Scientist: The surface this minibinder covers on its target, a YciI family protein from Cryptosporangium, spans a helical region, a strand and nearby loops.

The target sequence is MIYAYNLLSPRPSFVTDMTDDEKAAMAAHTEYWKGLLADGVAVCFGAVLDPAGPYGLAVVEADDQAHIEQIAANDPAVRSGMTAKFHPMPGGFVRPVPAATR

The starting binder is SNLPASGLTVEEILAKIADVAARKGSDEEKKKVLYLAHEHLVFYQERGDKERFFRVLVALVENFGFEALLDMNDAAKAANQ

Folding the sequences together gives this model.
């Protein structure tokens, strides 16, 4: 099942005024999702630079609801107190994995 | 209207970000431009100038990647010691 996964900013000014703890959580969050991307669990992830407020987005191929819940609970940003939301994308399409080049 | 402390326009900071990225500038050059970008973002944020804020933010991520936002906060913290 494909899921849309959003990491919410804790406040509008977050980009410019991260605390040391928040910066550490975001660095760990980034490494966590790089790992999920490498494992093929995440289809893509990144920051959405919405003028109304930036937020995190990942597209996730999780086995089921329990799996996406586990992915969220293990996210260092969520463990630090940030909010993640996720929703199923039934009938969603993912591009084929590009052929490997040498 | 008013300019940030740097005296640079939004166009000038955008050009500086792109120039440092295209030249693959040193870590020091990158830190300096991240500090300037942070000053610009705070300036526009305080004035509700969402357009210029967004333009600088996009340029940082496009030229230096997502981690630039973390590195920018480090550069700002070091300058405020």
């Amino acid at each position: 099942m494909i899921y849309a996964y959003n990491l919410l900013s804790p406040r509008p000014s977050f980009v410019t005024d991260m605390t040391d703890d928040e910066k550490a959580a975001m660095a760990a969050h980034t490494e966590y999702w790089k790992g999920l991307l490498a494992d093929g669990v995440a289809v893509c992830f990144g920051a959405v630079l919405d003028p109304a407020g930036p937020y995190g987005l990942a597209v996730v191929e999780a086995d089921d609801q329990a799996h996406i819940e586990q992915i969220a609970a293990n996210d260092p940003a969520v463990r630090s107190g940030m909010t993640a939301k996720f929703h199923p994308m039934p009938g969603g399409f993912v591009r084929p994995v590009p052929a490997a080049t040498r | 209207s008013n300019l940030p402390a740097s005296g640079l326009t939004v166009e000038e900071i955008l050009a500086k970000i792109a120039d440092v990225a295209a030249r693959k500038g040193s870590d020091e050059e990158k830190k300096k431009v991240l500090y300037l970008a942070h000053e610009h973002l705070v300036f526009y944020q305080e004035r509700g100038d969402k357009e210029r804020f967004f333009r600088v933010l996009v340029a940082l991520v496009e030229n230096f990647g997502f981690e630039a936002l973390l590195d920018m906060n480090d550069a700002a913290k070091a300058a405020n010691q």

How do they meet?

Colleague: Every structure and outcome here is computed, with no binding measurements behind it. The binder's second helix lies against target Ser13 and Thr16, and its third covers the target loop from Leu49 to Pro51. A binder loop then reaches target Ala47 and Lys34, and the fourth helix rests on target residues between Val15 and Ala27.

Scientist: Call the best design so far the parent. Which way does binding move with the binder edits p.Leu41Ala and p.Val61Ile?

Colleague: It is predicted to stay flat, so the parent stands. In the second helix, Ala41 only grazes target Thr16, where leucine rests against it. In the third, Ile61 loses valine's contact with target Leu49. New hydrogen bonds from binder Gln45 and Lys50 to the target backbone may compensate.

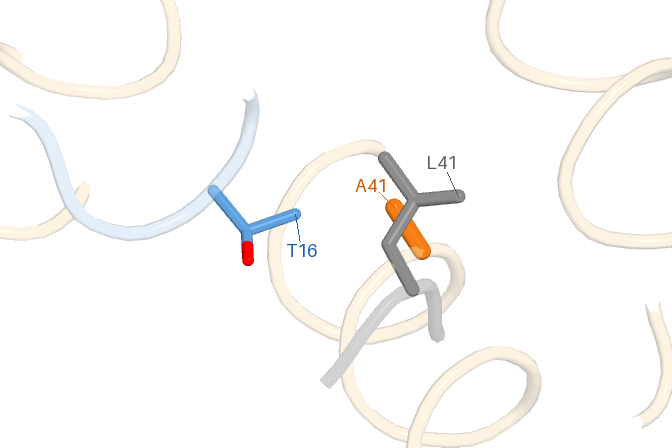
The p.Leu41Ala edit beside target Thr16, with the old side chain gray, the new one orange and the target blue. Throughout, dashed lines are the polar contacts of just the one model drawn; the discussion ignores those that don't recur across predictions.

Scientist: Does the variant with p.Gln45His and p.Asp74Ala bind more tightly than the parent?

Colleague: No, predicted binding is weaker, and the variant has no reliable placement. In the parent, Gln45 hydrogen-bonds to target Thr16, and Asp74 in the fourth helix forms a salt bridge with target Lys23. Losing either polar link could be responsible.

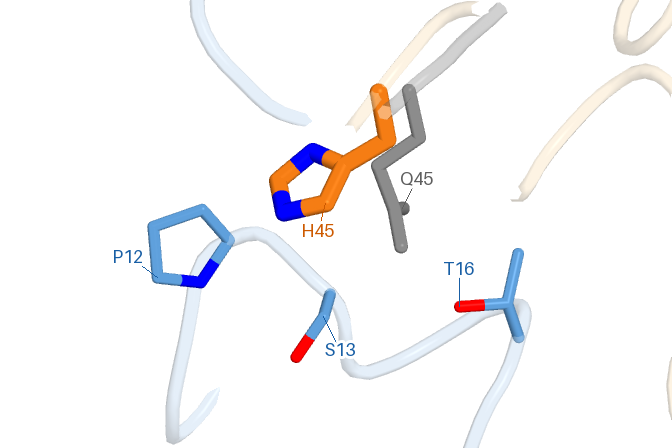
The p.Gln45His edit with target Pro12, Ser13 and Thr16.

Scientist: What happens with p.Phe54Gln and p.Val61Phe?

Colleague: Predicted binding goes up, making this the new parent. Both sit in the third helix. Gln54 trades phenylalanine's packing against target Leu49 and Asp50 for a hydrogen bond to that leucine's backbone, while staying against target Pro51. The larger Phe61 reaches target Ala47 as well as Leu49. Either the backbone bond or the wider nonpolar cover could explain the gain.

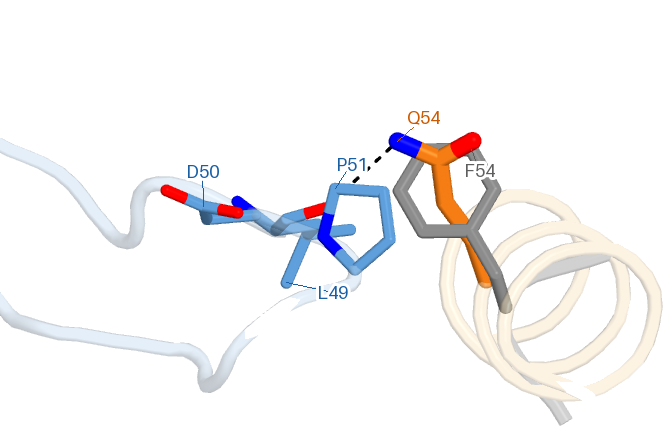
The p.Phe54Gln edit with target Leu49, Asp50 and Pro51.

Scientist: Can I order p.His38Asn with p.Phe66Tyr without worrying about losing binding?

Colleague: No, binding is expected to drop. In the second helix, Asn38 still touches target Thr16 but lacks histidine's hydrogen bond to its backbone, and binder Gln45 loses its bond to the same threonine. In the loop, Tyr66 adds target Phe45 and Gly46 to the existing Thr30 contact, apparently without making up the difference.

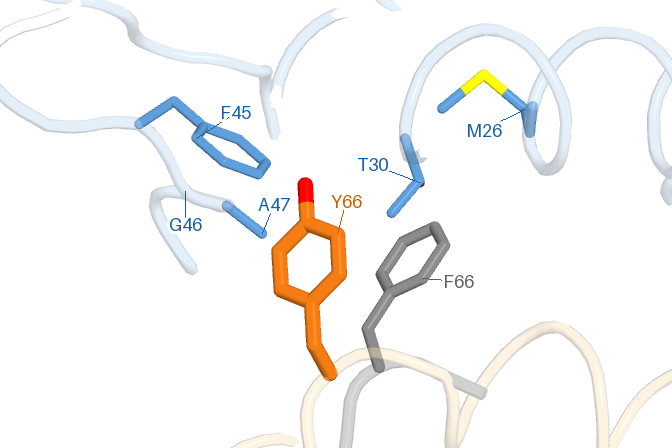
The p.Phe66Tyr edit with target Thr30, Phe45 and Gly46.

Scientist: Is affinity likely to rise or fall with p.His38Ala and p.Lys50Met?

Colleague: It is predicted to fall sharply, with no dependable bound structure. Alanine cannot make histidine's hydrogen bond to target Thr16, which echoes the previous round. However, the parent's Lys50, in the third helix, touches target Pro51, so its replacement may also matter.

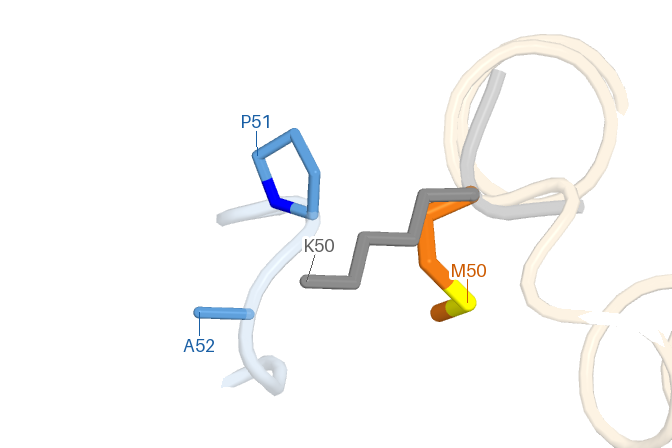
The p.Lys50Met edit with target Pro51 and Ala52.

Scientist: Where does binding go with p.Leu41Tyr and p.Asn73Glu?

Colleague: Far downward in the prediction, and the binder's position is uncertain. The parent's Asn73, in the fourth helix, hydrogen-bonds to the backbone of target Val15 and Met18. Glutamate is longer and lacks the amide's hydrogen-bond donor, so it may fit poorly. Tyr41 might also crowd target Thr16.

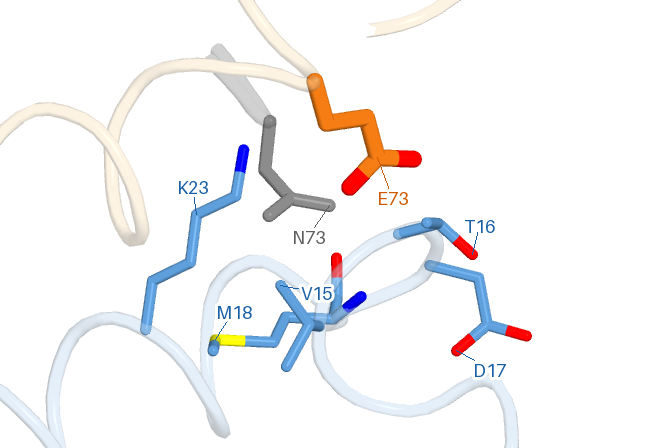
The p.Asn73Glu edit with target Val15, Asp17 and Met18.

Scientist: Do p.Leu41His and p.Phe66Leu give tighter binding?

Colleague: No, computed binding is much weaker. The parent's Leu41 and Phe66 lie against target Thr16 and Thr30, respectively. The variant cannot be placed with confidence, so its contacts offer no explanation.

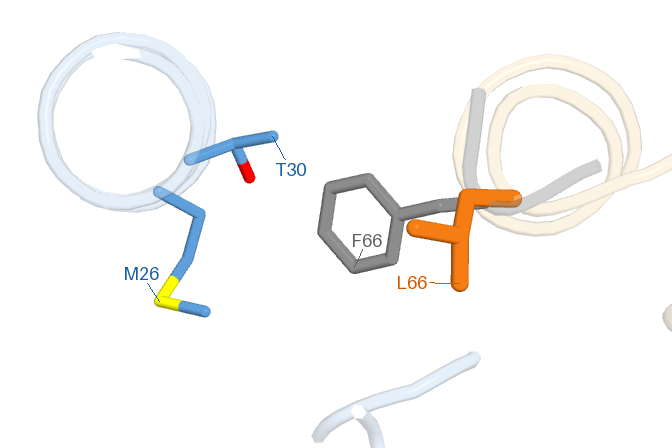
The p.Phe66Leu edit with target Met26 and Thr30.

Scientist: What happens when p.Phe66Leu comes with p.Gln54Met instead?

Colleague: Predicted binding stays put, and so does the parent. Met54 replaces the backbone hydrogen bond at target Leu49 with packing, and Leu66 shifts from target Thr30 to Phe45 and Gly46. Since Leu66 is tolerated here, His41 becomes the likelier cause of the previous loss.

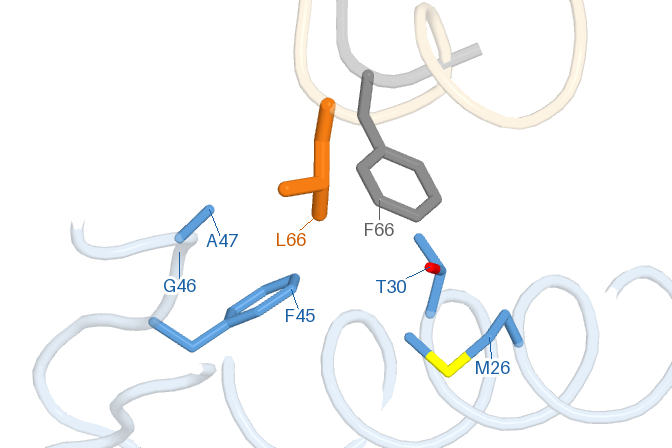
The p.Phe66Leu edit with target Thr30, Phe45 and Gly46.

Scientist: Can I order p.Gln45Lys with p.Gln54Ser and expect to keep binding?

Colleague: No, modelled binding drops. Lys45 touches target Pro12 but gives up glutamine's hydrogen bonds to target Pro12 and Thr16. Ser54 stays against target Pro51, though it seems too short to bond to the backbone of target Leu49.

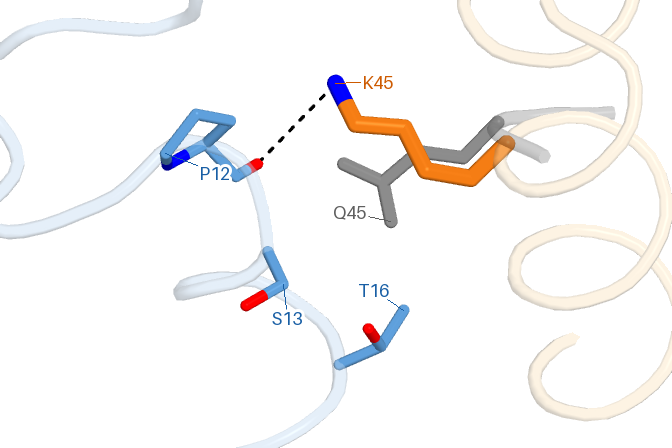
The p.Gln45Lys edit with target Pro12, Ser13 and Thr16.

Scientist: Would the binder gain or lose affinity with p.Leu41Phe and p.Leu69Val?

Colleague: It is expected to lose affinity. Phe41 keeps the contact with target Thr16. In the fourth helix, Leu69 spans target Val15 and Met18, whereas the shorter valine reaches only Val15, perhaps leaving that hydrophobic patch less well covered.

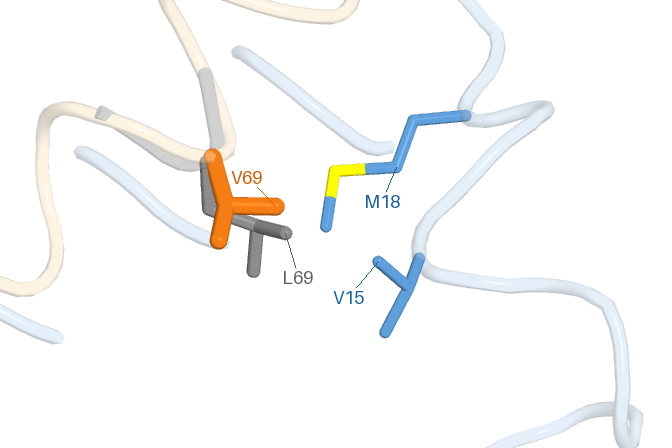
The p.Leu69Val edit with target Val15 and Met18.

Scientist: Which direction does binding take with p.Val58Glu and p.Leu70Ile?

Colleague: Upward, by prediction, and both edits join the parent. In the third helix, Glu58 rests on target Leu49, which valine only brushes, probably because its side chain is longer. In the fourth, Ile70 meets target Met26 and Ala27, where leucine meets Lys23 and Ala27. Binder Phe53 also gains contact with target Val15. Neither edit can be credited alone.

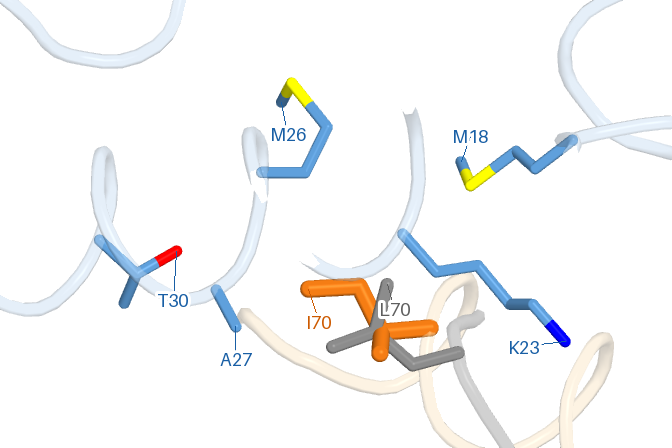
The p.Leu70Ile edit with target Lys23, Met26 and Ala27.

Scientist: Is binding tighter with p.Gln45Lys and p.Met72Ile?

Colleague: No, it is predicted to be far weaker. Lys45 bonds to the backbone of target Pro12, but again the hydrogen bond to target Thr16 disappears. In the fourth helix, branched Ile72 hardly reaches target Val15, which flexible methionine covers. Both losses plausibly contribute.

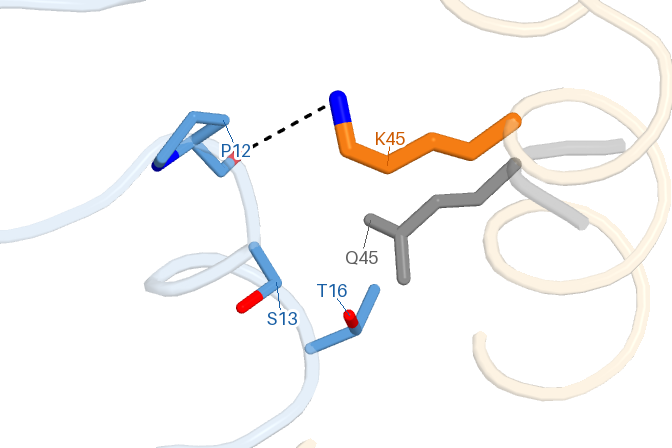
The p.Gln45Lys edit beside target Pro12, Ser13 and Thr16.

Scientist: What becomes of binding with p.Leu41Met and p.Leu69Ile?

Colleague: It is expected to hold, leaving the parent unchanged. Met41, like leucine, only skims target Val15 and Thr16. Ile69 keeps target Val15 and loses Met18, so that lost contact alone probably does not explain the earlier drop with Val69.

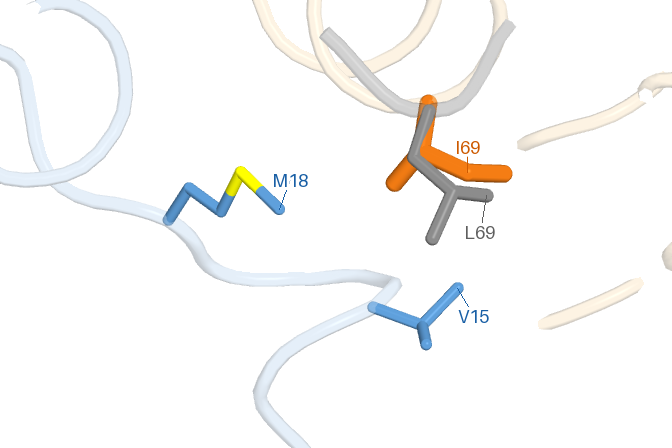
The p.Leu69Ile edit with target Val15 and Met18.

Scientist: Could I order p.Phe66Met with p.Asp74Glu without sacrificing binding?

Colleague: Yes, predicted binding improves, and this becomes the parent. Met66 stays on target Phe45 and Gly46 while releasing Thr30 and Ala47. Glu74 keeps the salt bridge to target Lys23 and adds packing against it, despite approaching the negative target Asp20. Its extra reach may help, but these mixed changes do not clearly explain the gain.

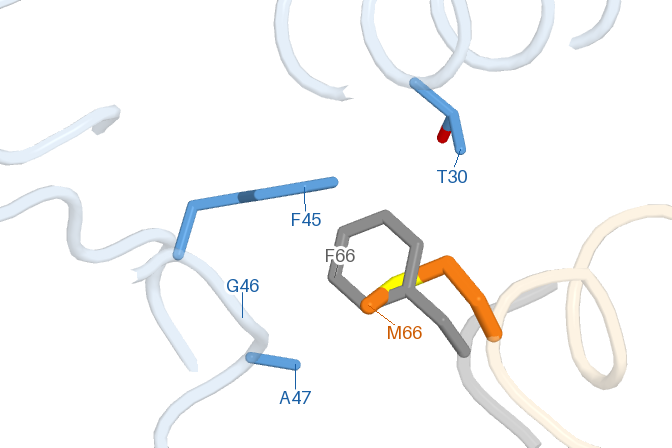
The p.Phe66Met edit with target Thr30, Phe45, Gly46 and Ala47.

Scientist: How do you assess affinity with p.Glu67Leu and p.Ile70Trp?

Colleague: A large loss is predicted. In the loop, Leu67 removes a negative charge near target Glu31 and touches target Thr30. Trp70 meets target Lys23, Met26 and Ala27, just as isoleucine does. The contacts do not account for the loss, though tryptophan may be too bulky against this helix.

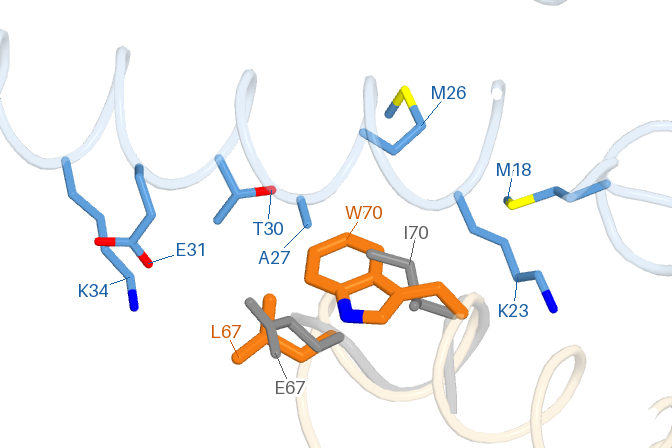
The p.Ile70Trp and p.Glu67Leu edits with target Lys23, Met26, Ala27, Thr30 and Glu31.

Scientist: Which way does binding move with p.Lys50Ala and p.Leu57Arg?

Colleague: Steeply downward in the prediction, with no trustworthy placement. Lys50 has no lasting target contact in this parent, while Leu57, in the third helix, lies on target Leu49. Putting a charge into that hydrophobic contact is the likelier problem.

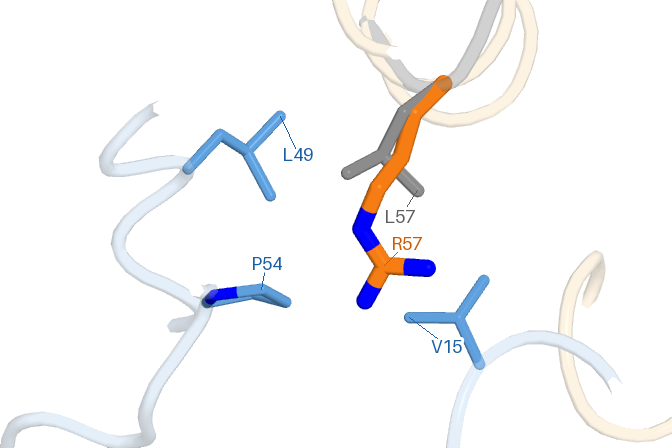
The p.Leu57Arg edit, overlaid on the parent's pose, with target Val15, Leu49 and Pro54.

Scientist: Does the binder hold more tightly with p.His38Leu and p.Leu69Gln?

Colleague: No, modelled binding is far weaker, and the bound arrangement is unclear. Leu38 cannot supply the hydrogen bond to target Thr16, and Gln69 puts a polar amide where leucine covers target Val15 and Met18. Either mismatch could be costly.

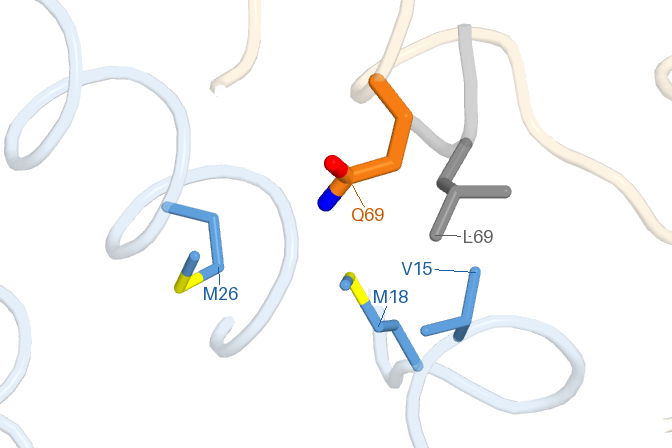
The p.Leu69Gln edit with target Val15, Met18 and Met26.

Scientist: What happens with p.Met66Gln and p.Glu67Phe?

Colleague: Predicted binding falls a long way, and no convincing complex emerges. Glutamine may suit target Phe45 and Gly46 less well than nonpolar methionine. Phe67 removes the like charge near target Glu31, but its ring might sit badly in those polar surroundings.

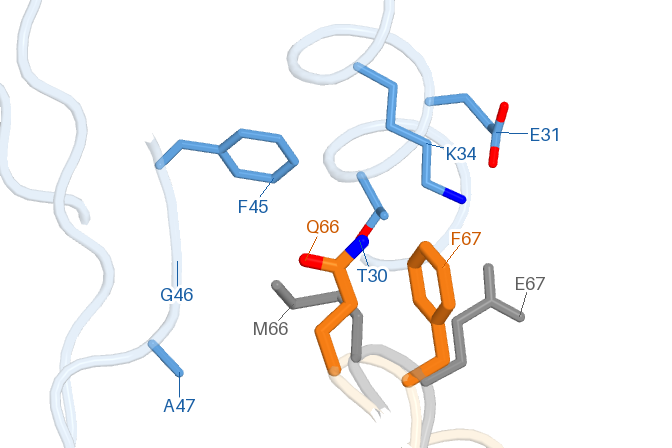
The p.Met66Gln and p.Glu67Phe edits, overlaid on the parent's pose, with target Glu31, Lys34, Phe45 and Gly46.

Scientist: Can I order p.Leu41Phe with p.Glu74Pro without risking binding?

Colleague: No, a large drop is expected. Phe41 settles against target Val15, which leucine only skims, but Pro74 loses the salt bridge to target Lys23, and binder Lys77 loses its own to target Asp20. Proline lacks a backbone amide hydrogen and may also distort the fourth helix.

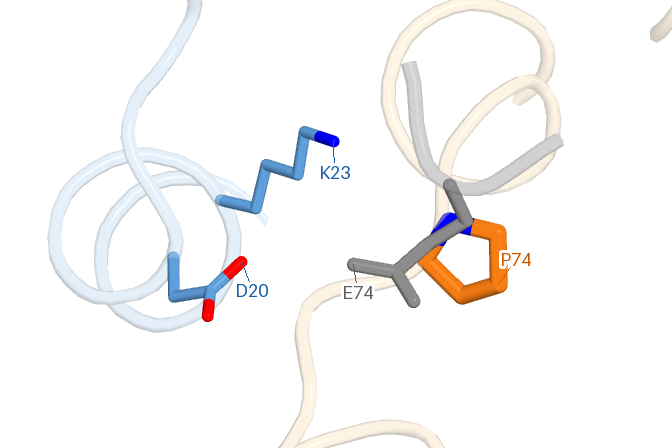
The p.Glu74Pro edit with target Asp20 and Lys23.

Scientist: Which design is best overall?

Colleague: The one carrying p.Phe54Gln, p.Val58Glu, p.Val61Phe, p.Phe66Met, p.Leu70Ile and p.Asp74Glu. Its predicted binding is far better than the starting design's, and its interface is modelled with confidence.

Its sequence is SNLPASGLTVEEILAKIADVAARKGSDEEKKKVLYLAHEHLVFYQERGDKERFQRVLEALFENFGMEALIDMNEAAKAANQ

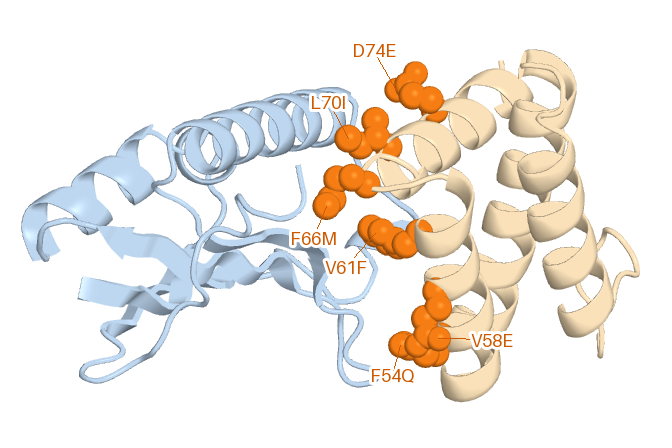
The whole final complex, with the target pale blue, the binder pale orange and side chains that differ from the start as orange spheres.

Scientist: So what does this target want from a binder?

Colleague: Because the edits come in pairs, preferences at single positions are inferences. The predictions favor well-placed polar groups: binder His38 and Gln45 bonding to target Thr16, and binder Asn73 bonding to the target backbone around Val15 and Met18. They also favor opposite charges, with binder Glu74 facing target Lys23 and binder Lys77 facing target Asp20.

Around those links, they favor hydrophobic cover. Binder Leu57 and Phe61 lie on target Leu49, flanked by the binder's polar Gln54 and Glu58. Binder Met66 covers the target strand, binder Leu69 and Met72 cover target Val15, and the medium-sized binder Ile70 fits against target Met26 and Ala27. Binder positions 41, 54, 66 and 69 tolerate some nonpolar swaps.

The predictions argue against replacing the binder's hydrogen-bonding residues at 38, 45 and 73. They also discourage a ring at 41, arginine at 57, glutamine at 66 or 69, hydrophobic side chains at 67, tryptophan at 70, and removing the acid at 74.